# Editing a minibinder against a Hyphomicrobiales host attachment protein

The target is the host attachment protein from Hyphomicrobiales.

Target sequence: MSSIAVHNGAWVLVGDGRRALFFENHGDAEILDLRVIETRVDINPPTRDQGSDAPGRAFASAGSHARSSMGNVDWHELEEERFARAMADRINAAAESGAMKEIVIVAPPRTLGEIRKDLSVKAQGKVAGELDKDFTKHPLPEIEKALALKPAR

Starting binder sequence: MREIAFEVMKEEFKGRISDEELRKIVDELFDNPKFMGNAKNLADLLMMISWVVAHSLQLLDEFDFDEETEDRMVEKAEKLMEEANQ

A model of the two together, with the target as the first chain:
Amino acid sequence: MSSIAVHNGAWVLVGDGRRALFFENHGDAEILDLRVIETRVDINPPTRDQGSDAPGRAFASAGSHARSSMGNVDWHELEEERFARAMADRINAAAESGAMKEIVIVAPPRTLGEIRKDLSVKAQGKVAGELDKDFTKHPLPEIEKALALKPAR
Amino acid sequence: MREIAFEVMKEEFKGRISDEELRKIVDELFDNPKFMGNAKNLADLLMMISWVVAHSLQLLDEFDFDEETEDRMVEKAEKLMEEANQ
């Protein structure tokens, strides 16, 4: 979808693997006025647990075969999947309650894919567009400019 | 609660934002019923506000969104609420 209209009252989710902004557009599709209605952040485990890549976490020093059989679960990746599921759950709830008429989802491809997997049928019907970009760090005016419909000229 | 949130954010972002700028952000959020209605409790509200302030200042990578920061903000807010009851 190369052109997405963010209509008045539409929601916009801007997120990545651990952070999300939900906006409501108080402008129109050409001149957006996004106002924050909710934020979410995945609070990682305490820093001492996160920062401990201590040598004492021993995988056997046997070859790659032993590591493959142990199942190298990426806990960071699983946490990002849980966060994306939580975002999908929030979208599903908004669709079910009727608070949200339509939503544009802006997230990196992995996050976007995980959200899509867990959207309810009702929520999926309200998705007006998807953009596989990470805009979480962009200032609001840049996000609004990036999502604005360009005049037909 | 608006004033308490302002004072908590003023401390958390000391030296990074003027009172005038911070007041505008806090007032805009408190004047938005959808934002306020989505806050589940005091901790959630303070974390949501801090997120918006950090985003506005382009400090998302520098501000620590962790349990320690959340606890610190809640403690300050609770102290201020107790002082206001005197």

All structures and binding effects reported here are predictions, and none is measured.

## The helix 4 face and its surroundings

The first variant applies N38F+H55M to the starting binder, which is the reference until a variant improves on it. Binder N38 touches target E38 and hydrogen-bonds to R90 and the I37 backbone. Binder H55 rests against target L21 and P139 and hydrogen-bonds to the T136 and H138 backbones. The pair is predicted to diminish binding sharply, leaving no reliable pose. Lost hydrogen bonds at either site could be responsible.

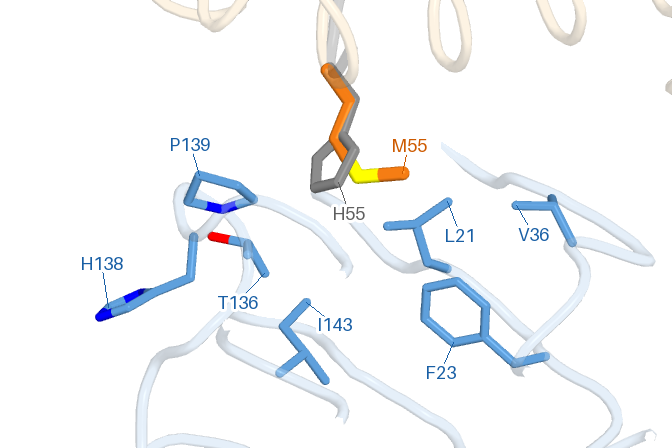
H55M is overlaid on the reference pose near target L21, T136, H138 and P139, with the old side chain gray, the new one orange and target residues blue. These views use one predicted model apiece and draw its polar contacts as dashes; the description keeps to bonds found in a majority of the models.

M48L+V52L changes binder residues that lie against target E38 and V36, respectively. Predicted binding is greatly diminished, and the binder's placement becomes uncertain. Both sites stay hydrophobic, so shape may matter at one or both.

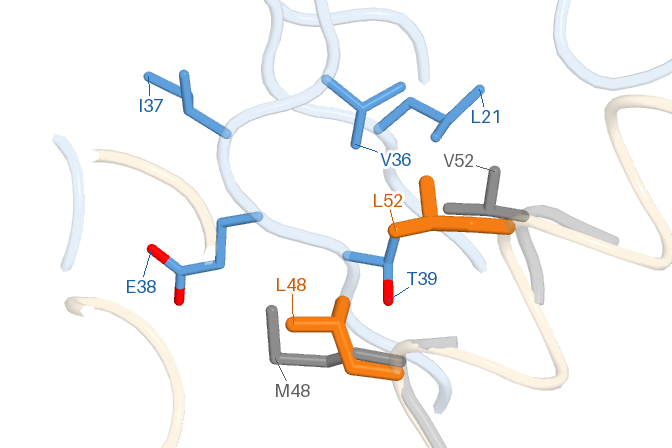
M48L+V52L is overlaid on the reference pose near target V36 and E38.

H55R alone replaces the histidine beside target L21 and P139. It is predicted to diminish binding severely, and no dependable contacts emerge. A long, charged arginine probably cannot reproduce the compact ring's combination of packing and hydrogen bonding.

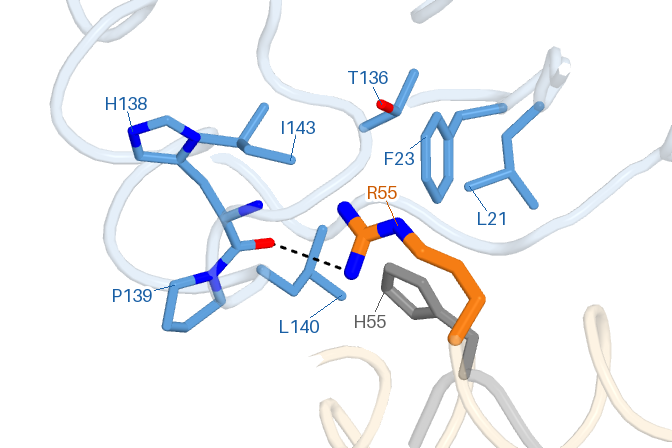
H55R is shown with target L21, H138 and P139.

M48N+D61W alters the methionine on target E38 and the aspartate that forms salt bridges with target R19 and K137. Modelled binding is much diminished, with no settled pose. Tryptophan cannot form those salt bridges, though the shorter, polar asparagine may also contribute.

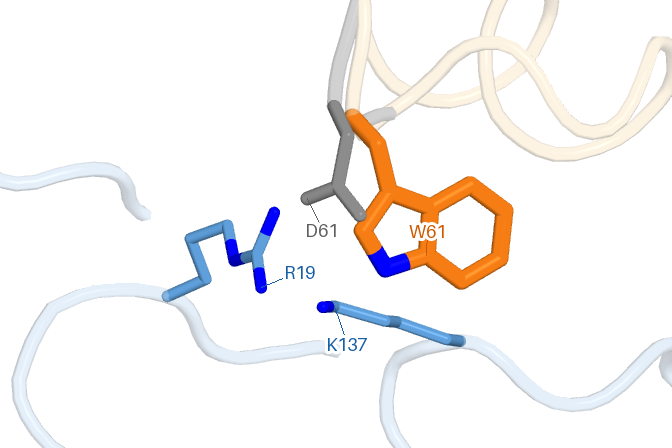
D61W is overlaid on the reference pose beside target R19 and K137.

K40E+H55I reverses a positive charge near target R40 and replaces the histidine bonded to the target backbone. Together the edits are predicted to diminish binding strongly. No trustworthy pose results, and any electrostatic benefit may be outweighed by losing the histidine.

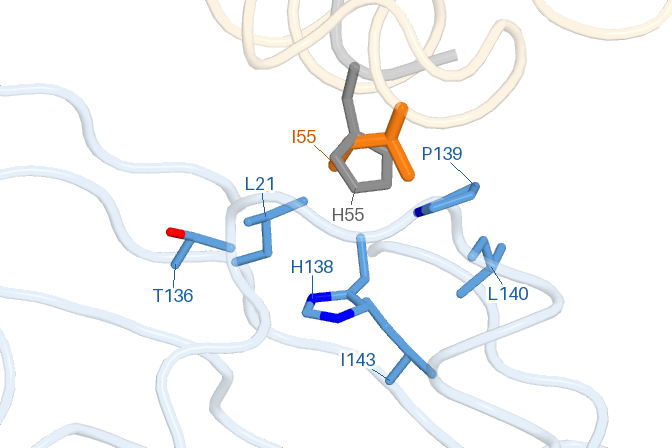
H55I is shown with target L21, T136 and H138.

## The edge near target I43

E67D+E70L changes two helix 5 glutamates that only graze target I43. Binding is predicted to stay about the same, so the reference is unchanged. Binder D67 brushes target I43 and N44, and binder L70 settles against I43. Binder M47 gains contact with target V41, while H55 loses its bond to the target T136 backbone. These changes may offset each other.

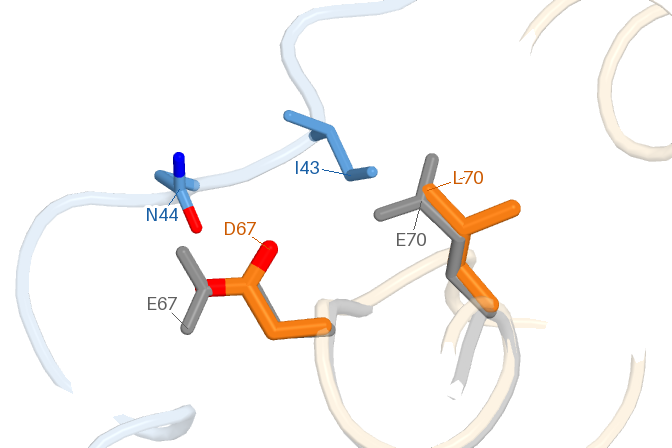
E67D+E70L is shown with target I43 and N44.

## Helix 4 and the following loop

M48H+D61Q edits the binder's contact with target E38 and its salt bridges to R19 and K137. The variant is predicted to diminish binding greatly and cannot be placed reliably. Glutamine is polar but uncharged, which could weaken the pairing, although its effect is inseparable from that of M48H.

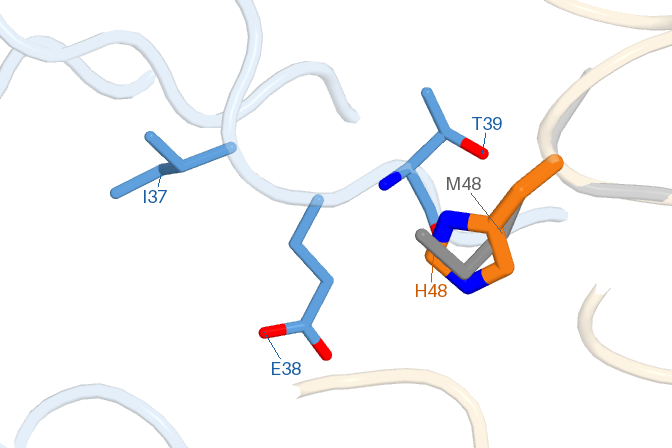
M48H is overlaid on the reference pose near target I37, E38 and T39.

V52T swaps a methyl group for a hydroxyl on the valine touching target V36. Predicted binding diminishes steeply, and the pose is uncertain. Since the two side chains have similar shapes, the likely cost is a polar group in a hydrophobic contact.

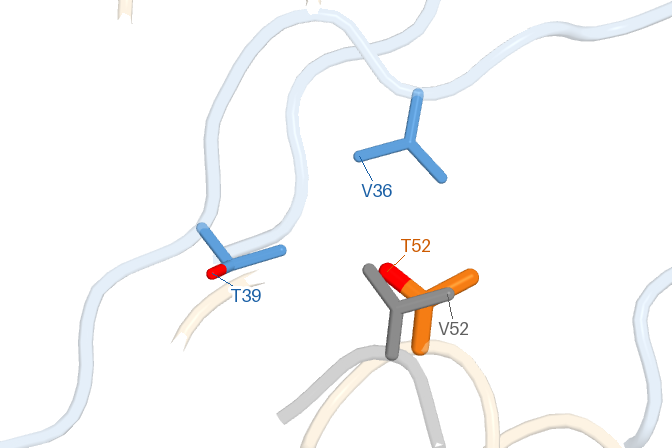
V52T is shown with target V36 and T39.

F65I replaces the loop phenylalanine resting on target V41. This edit is predicted to diminish binding sharply, with no credible arrangement of the complex. The shorter, branched side chain may not cover the surface that the ring reaches.

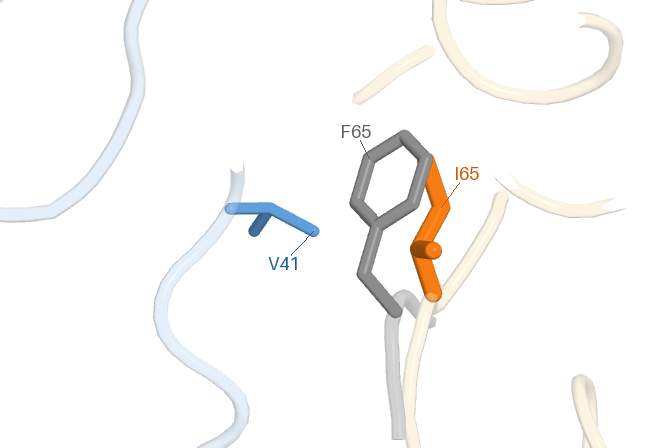
F65I is overlaid on the reference pose beside target V41.

## Helix 3 and accompanying sites

In K34M+Q58V, the original lysine touches target I37 and forms a salt bridge with E24, while the glutamine leans on target P139. Computed binding is heavily diminished, and the new contacts are unresolved. Loss of the salt bridge is one plausible cause.

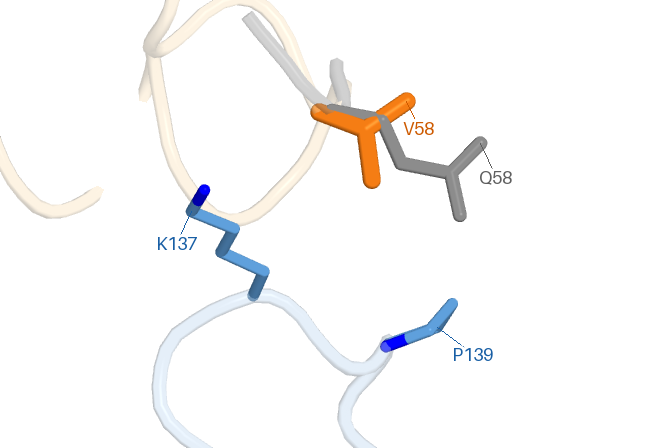
Q58V is overlaid on the reference pose near target K137 and P139.

F35K+N38H changes the ring covering target V36 and I37 and the asparagine bonded to target I37 and R90. The combination is predicted to diminish binding severely, without a dependable pose. Lysine probably suits the hydrophobic patch poorly, and histidine may not match asparagine's bonding geometry.

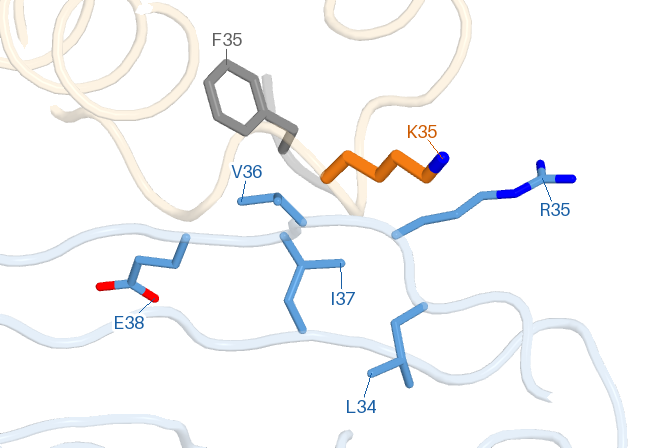
F35K is overlaid on the reference pose near target V36 and I37.

K34Y+M48F puts aromatic rings in place of the lysine on target E24 and I37 and the methionine on target E38. Binding is expected to diminish greatly, and no clear pose emerges. A missing salt bridge, added bulk or both could explain this.

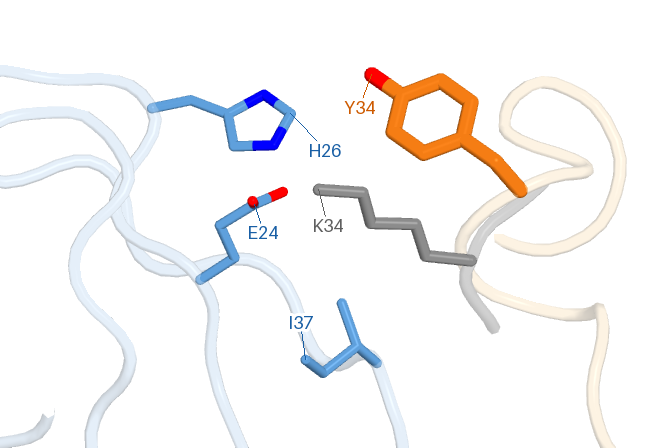
K34Y is overlaid on the reference pose near target E24, H26 and I37.

## Loops and the periphery

R16H+D66T edits two binder loop residues: R16 has no persistent target contact, and D66 grazes target I43. The pair is predicted to boost binding and becomes the reference. H16 still lacks a stable partner, and T66 still only grazes I43. Binder W51 gains a hydrogen bond to the target R40 backbone, while Q58 leaves target P139. The benefit may be indirect, as the edited residues' contacts do not explain it.

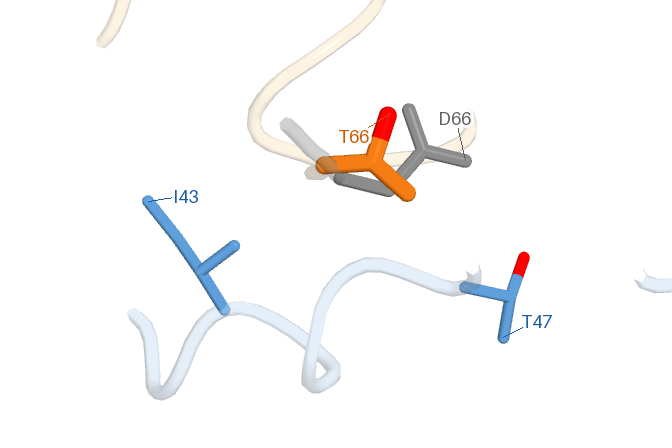
D66T is shown with target I43 and T47.

D44E+E75K changes two helical residues, neither in lasting contact with the target. Against the new reference, it is predicted to diminish binding strongly. Neither replacement engages the target, and binder Q58 returns to target P139, so the contacts leave the loss unexplained.

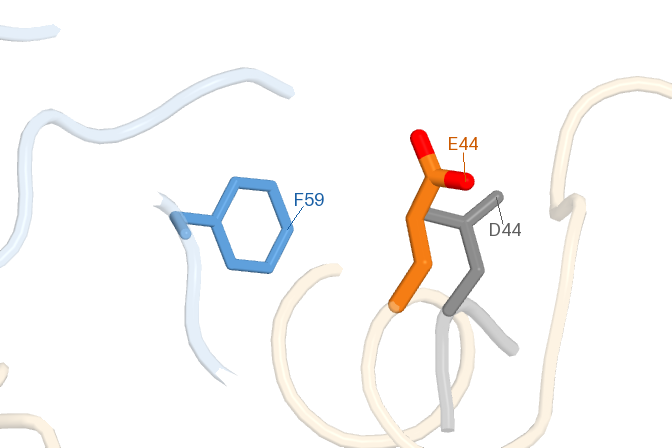
D44E is shown with target F59.

N32T+D61N replaces the asparagine bonded to the target V36 backbone and the aspartate paired with target R19 and K137. Predicted binding is sharply diminished, with no reliable placement. Every replacement tried at position 61 removes the charge, which suggests that it matters, but each comes with a second edit.

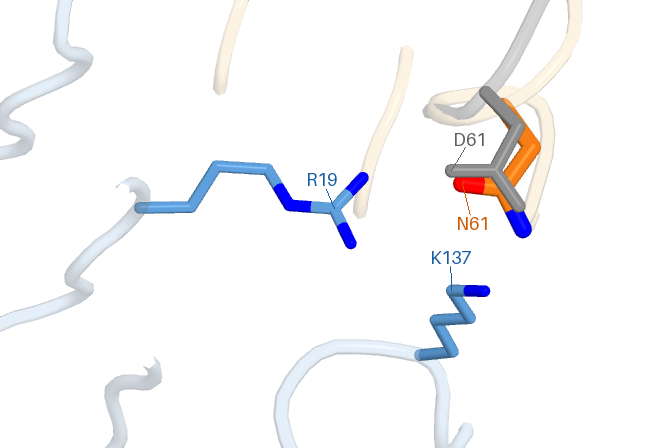
D61N is overlaid on the reference pose beside target R19 and K137.

## Along the target strand from V36 to V41

In S50H+W51T, the original serine has no stable target contact. The tryptophan lies against target R19, L21, T39 and V41 and bonds to the R40 backbone. This variant is predicted to boost binding greatly and becomes the reference.

T51 keeps only the contacts with target T39 and V41, and H50 makes no lasting ones. Binder D44 gains a salt bridge to target R40, and Q58 regains target P139. Binder H55 now touches target T136 instead of bonding to its backbone, and N38 loses its bond to target R90. A smaller residue at position 51 may let the helix seat better, although neither edit is tested alone.

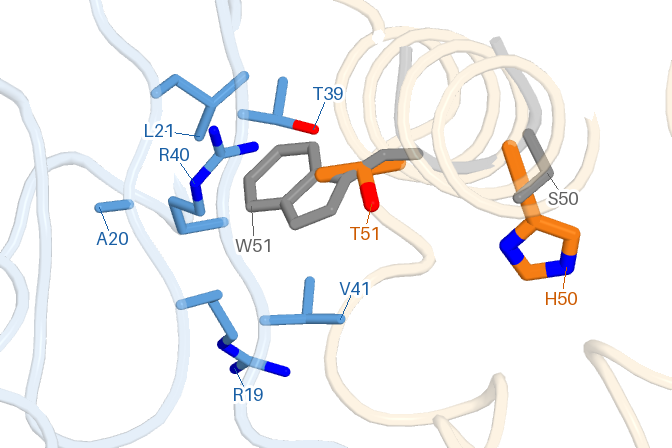
S50H+W51T is shown with target R19, L21, T39 and V41.

H50A trims the newly introduced histidine, which has no consistent target partner. The edit is predicted to boost binding and is carried into the reference. A50 also lacks a partner, but binder D61 gains a salt bridge to target R18. Binder D44 loses its bridge to target R40, and M48 loosens from target E38. Alanine's preference for helices may help, and the result suggests that the preceding gain does not depend on histidine.

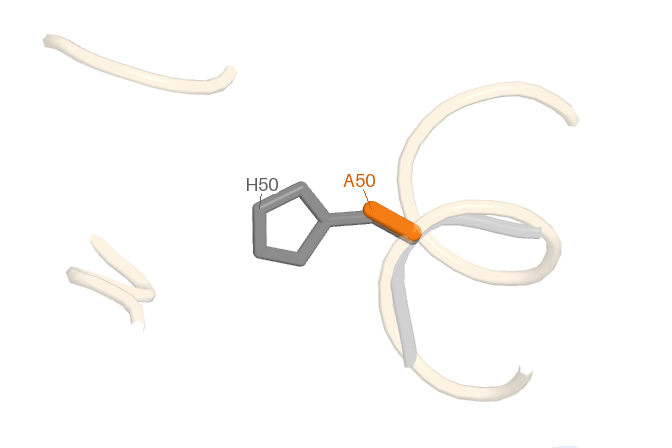
H50A is shown with no target residue close enough to draw.

M48Y replaces a methionine that now only brushes target I37, E38 and T39. Modelled binding diminishes greatly, even though Y48 presses against target E38 and T39 and hydrogen-bonds to R40. These added contacts do not explain the loss. Methionine's flexible, unbranched chain may fit best here, consistent with the paired variants carrying leucine, asparagine, histidine or phenylalanine.

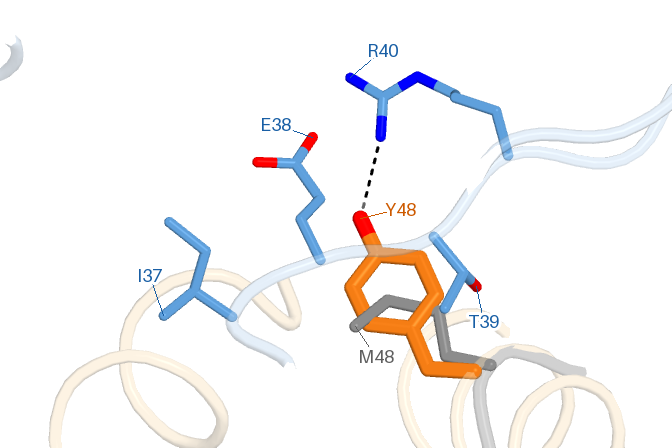
M48Y is shown with target E38, T39 and R40.

F35I+F65L replaces the ring on target V36 and I37 and the ring on target V41. The pair is predicted to diminish binding severely, and the pose is unresolved. As with F65I, hydrophobic character alone seems insufficient, though either edit could be responsible.

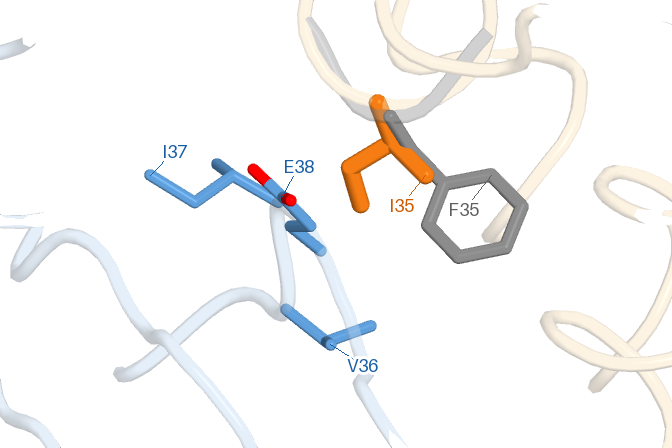
F35I is overlaid on the reference pose near target V36, I37 and E38.

## The whole interface

The best design in these predictions is the H50A variant, which carries R16H+S50A+W51T+D66T relative to the start. Together these edits are predicted to boost binding greatly, and the interface is modelled with confidence.

Final binder sequence: MREIAFEVMKEEFKGHISDEELRKIVDELFDNPKFMGNAKNLADLLMMIATVVAHSLQLLDEFDFTEETEDRMVEKAEKLMEEANQ

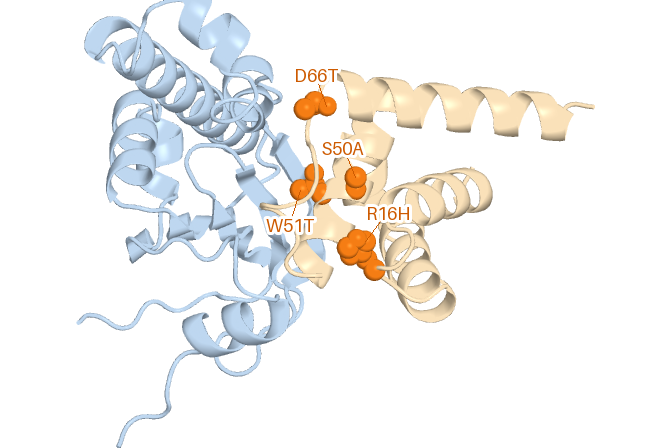
The final complex is shown with the target pale blue, the binder pale orange and side chains that differ from the start as orange spheres.

The predictions favor a binder that covers the target strand from V36 to V41 with closely fitted side chains. Binder F35 and V52 meet target V36, while M47, T51 and F65 meet target V41. Single edits support a nonpolar valine at 52, an aromatic ring at 65 and methionine over tyrosine at 48. Alanine is preferred to histidine at 50, and a paired edit points to a small residue at 51.

Around this strand, the predictions favor binder H55, which touches target L21 and bonds to the H138 backbone. Less directly, paired edits support an acid at 61 facing target R18 and R19, lysine at 34 facing target E24, and asparagines at 32 and 38 bonding to the strand's backbone. The predictions disfavor removing these polar partners, putting polar groups against target V36, and trading the interface phenylalanines for branched side chains.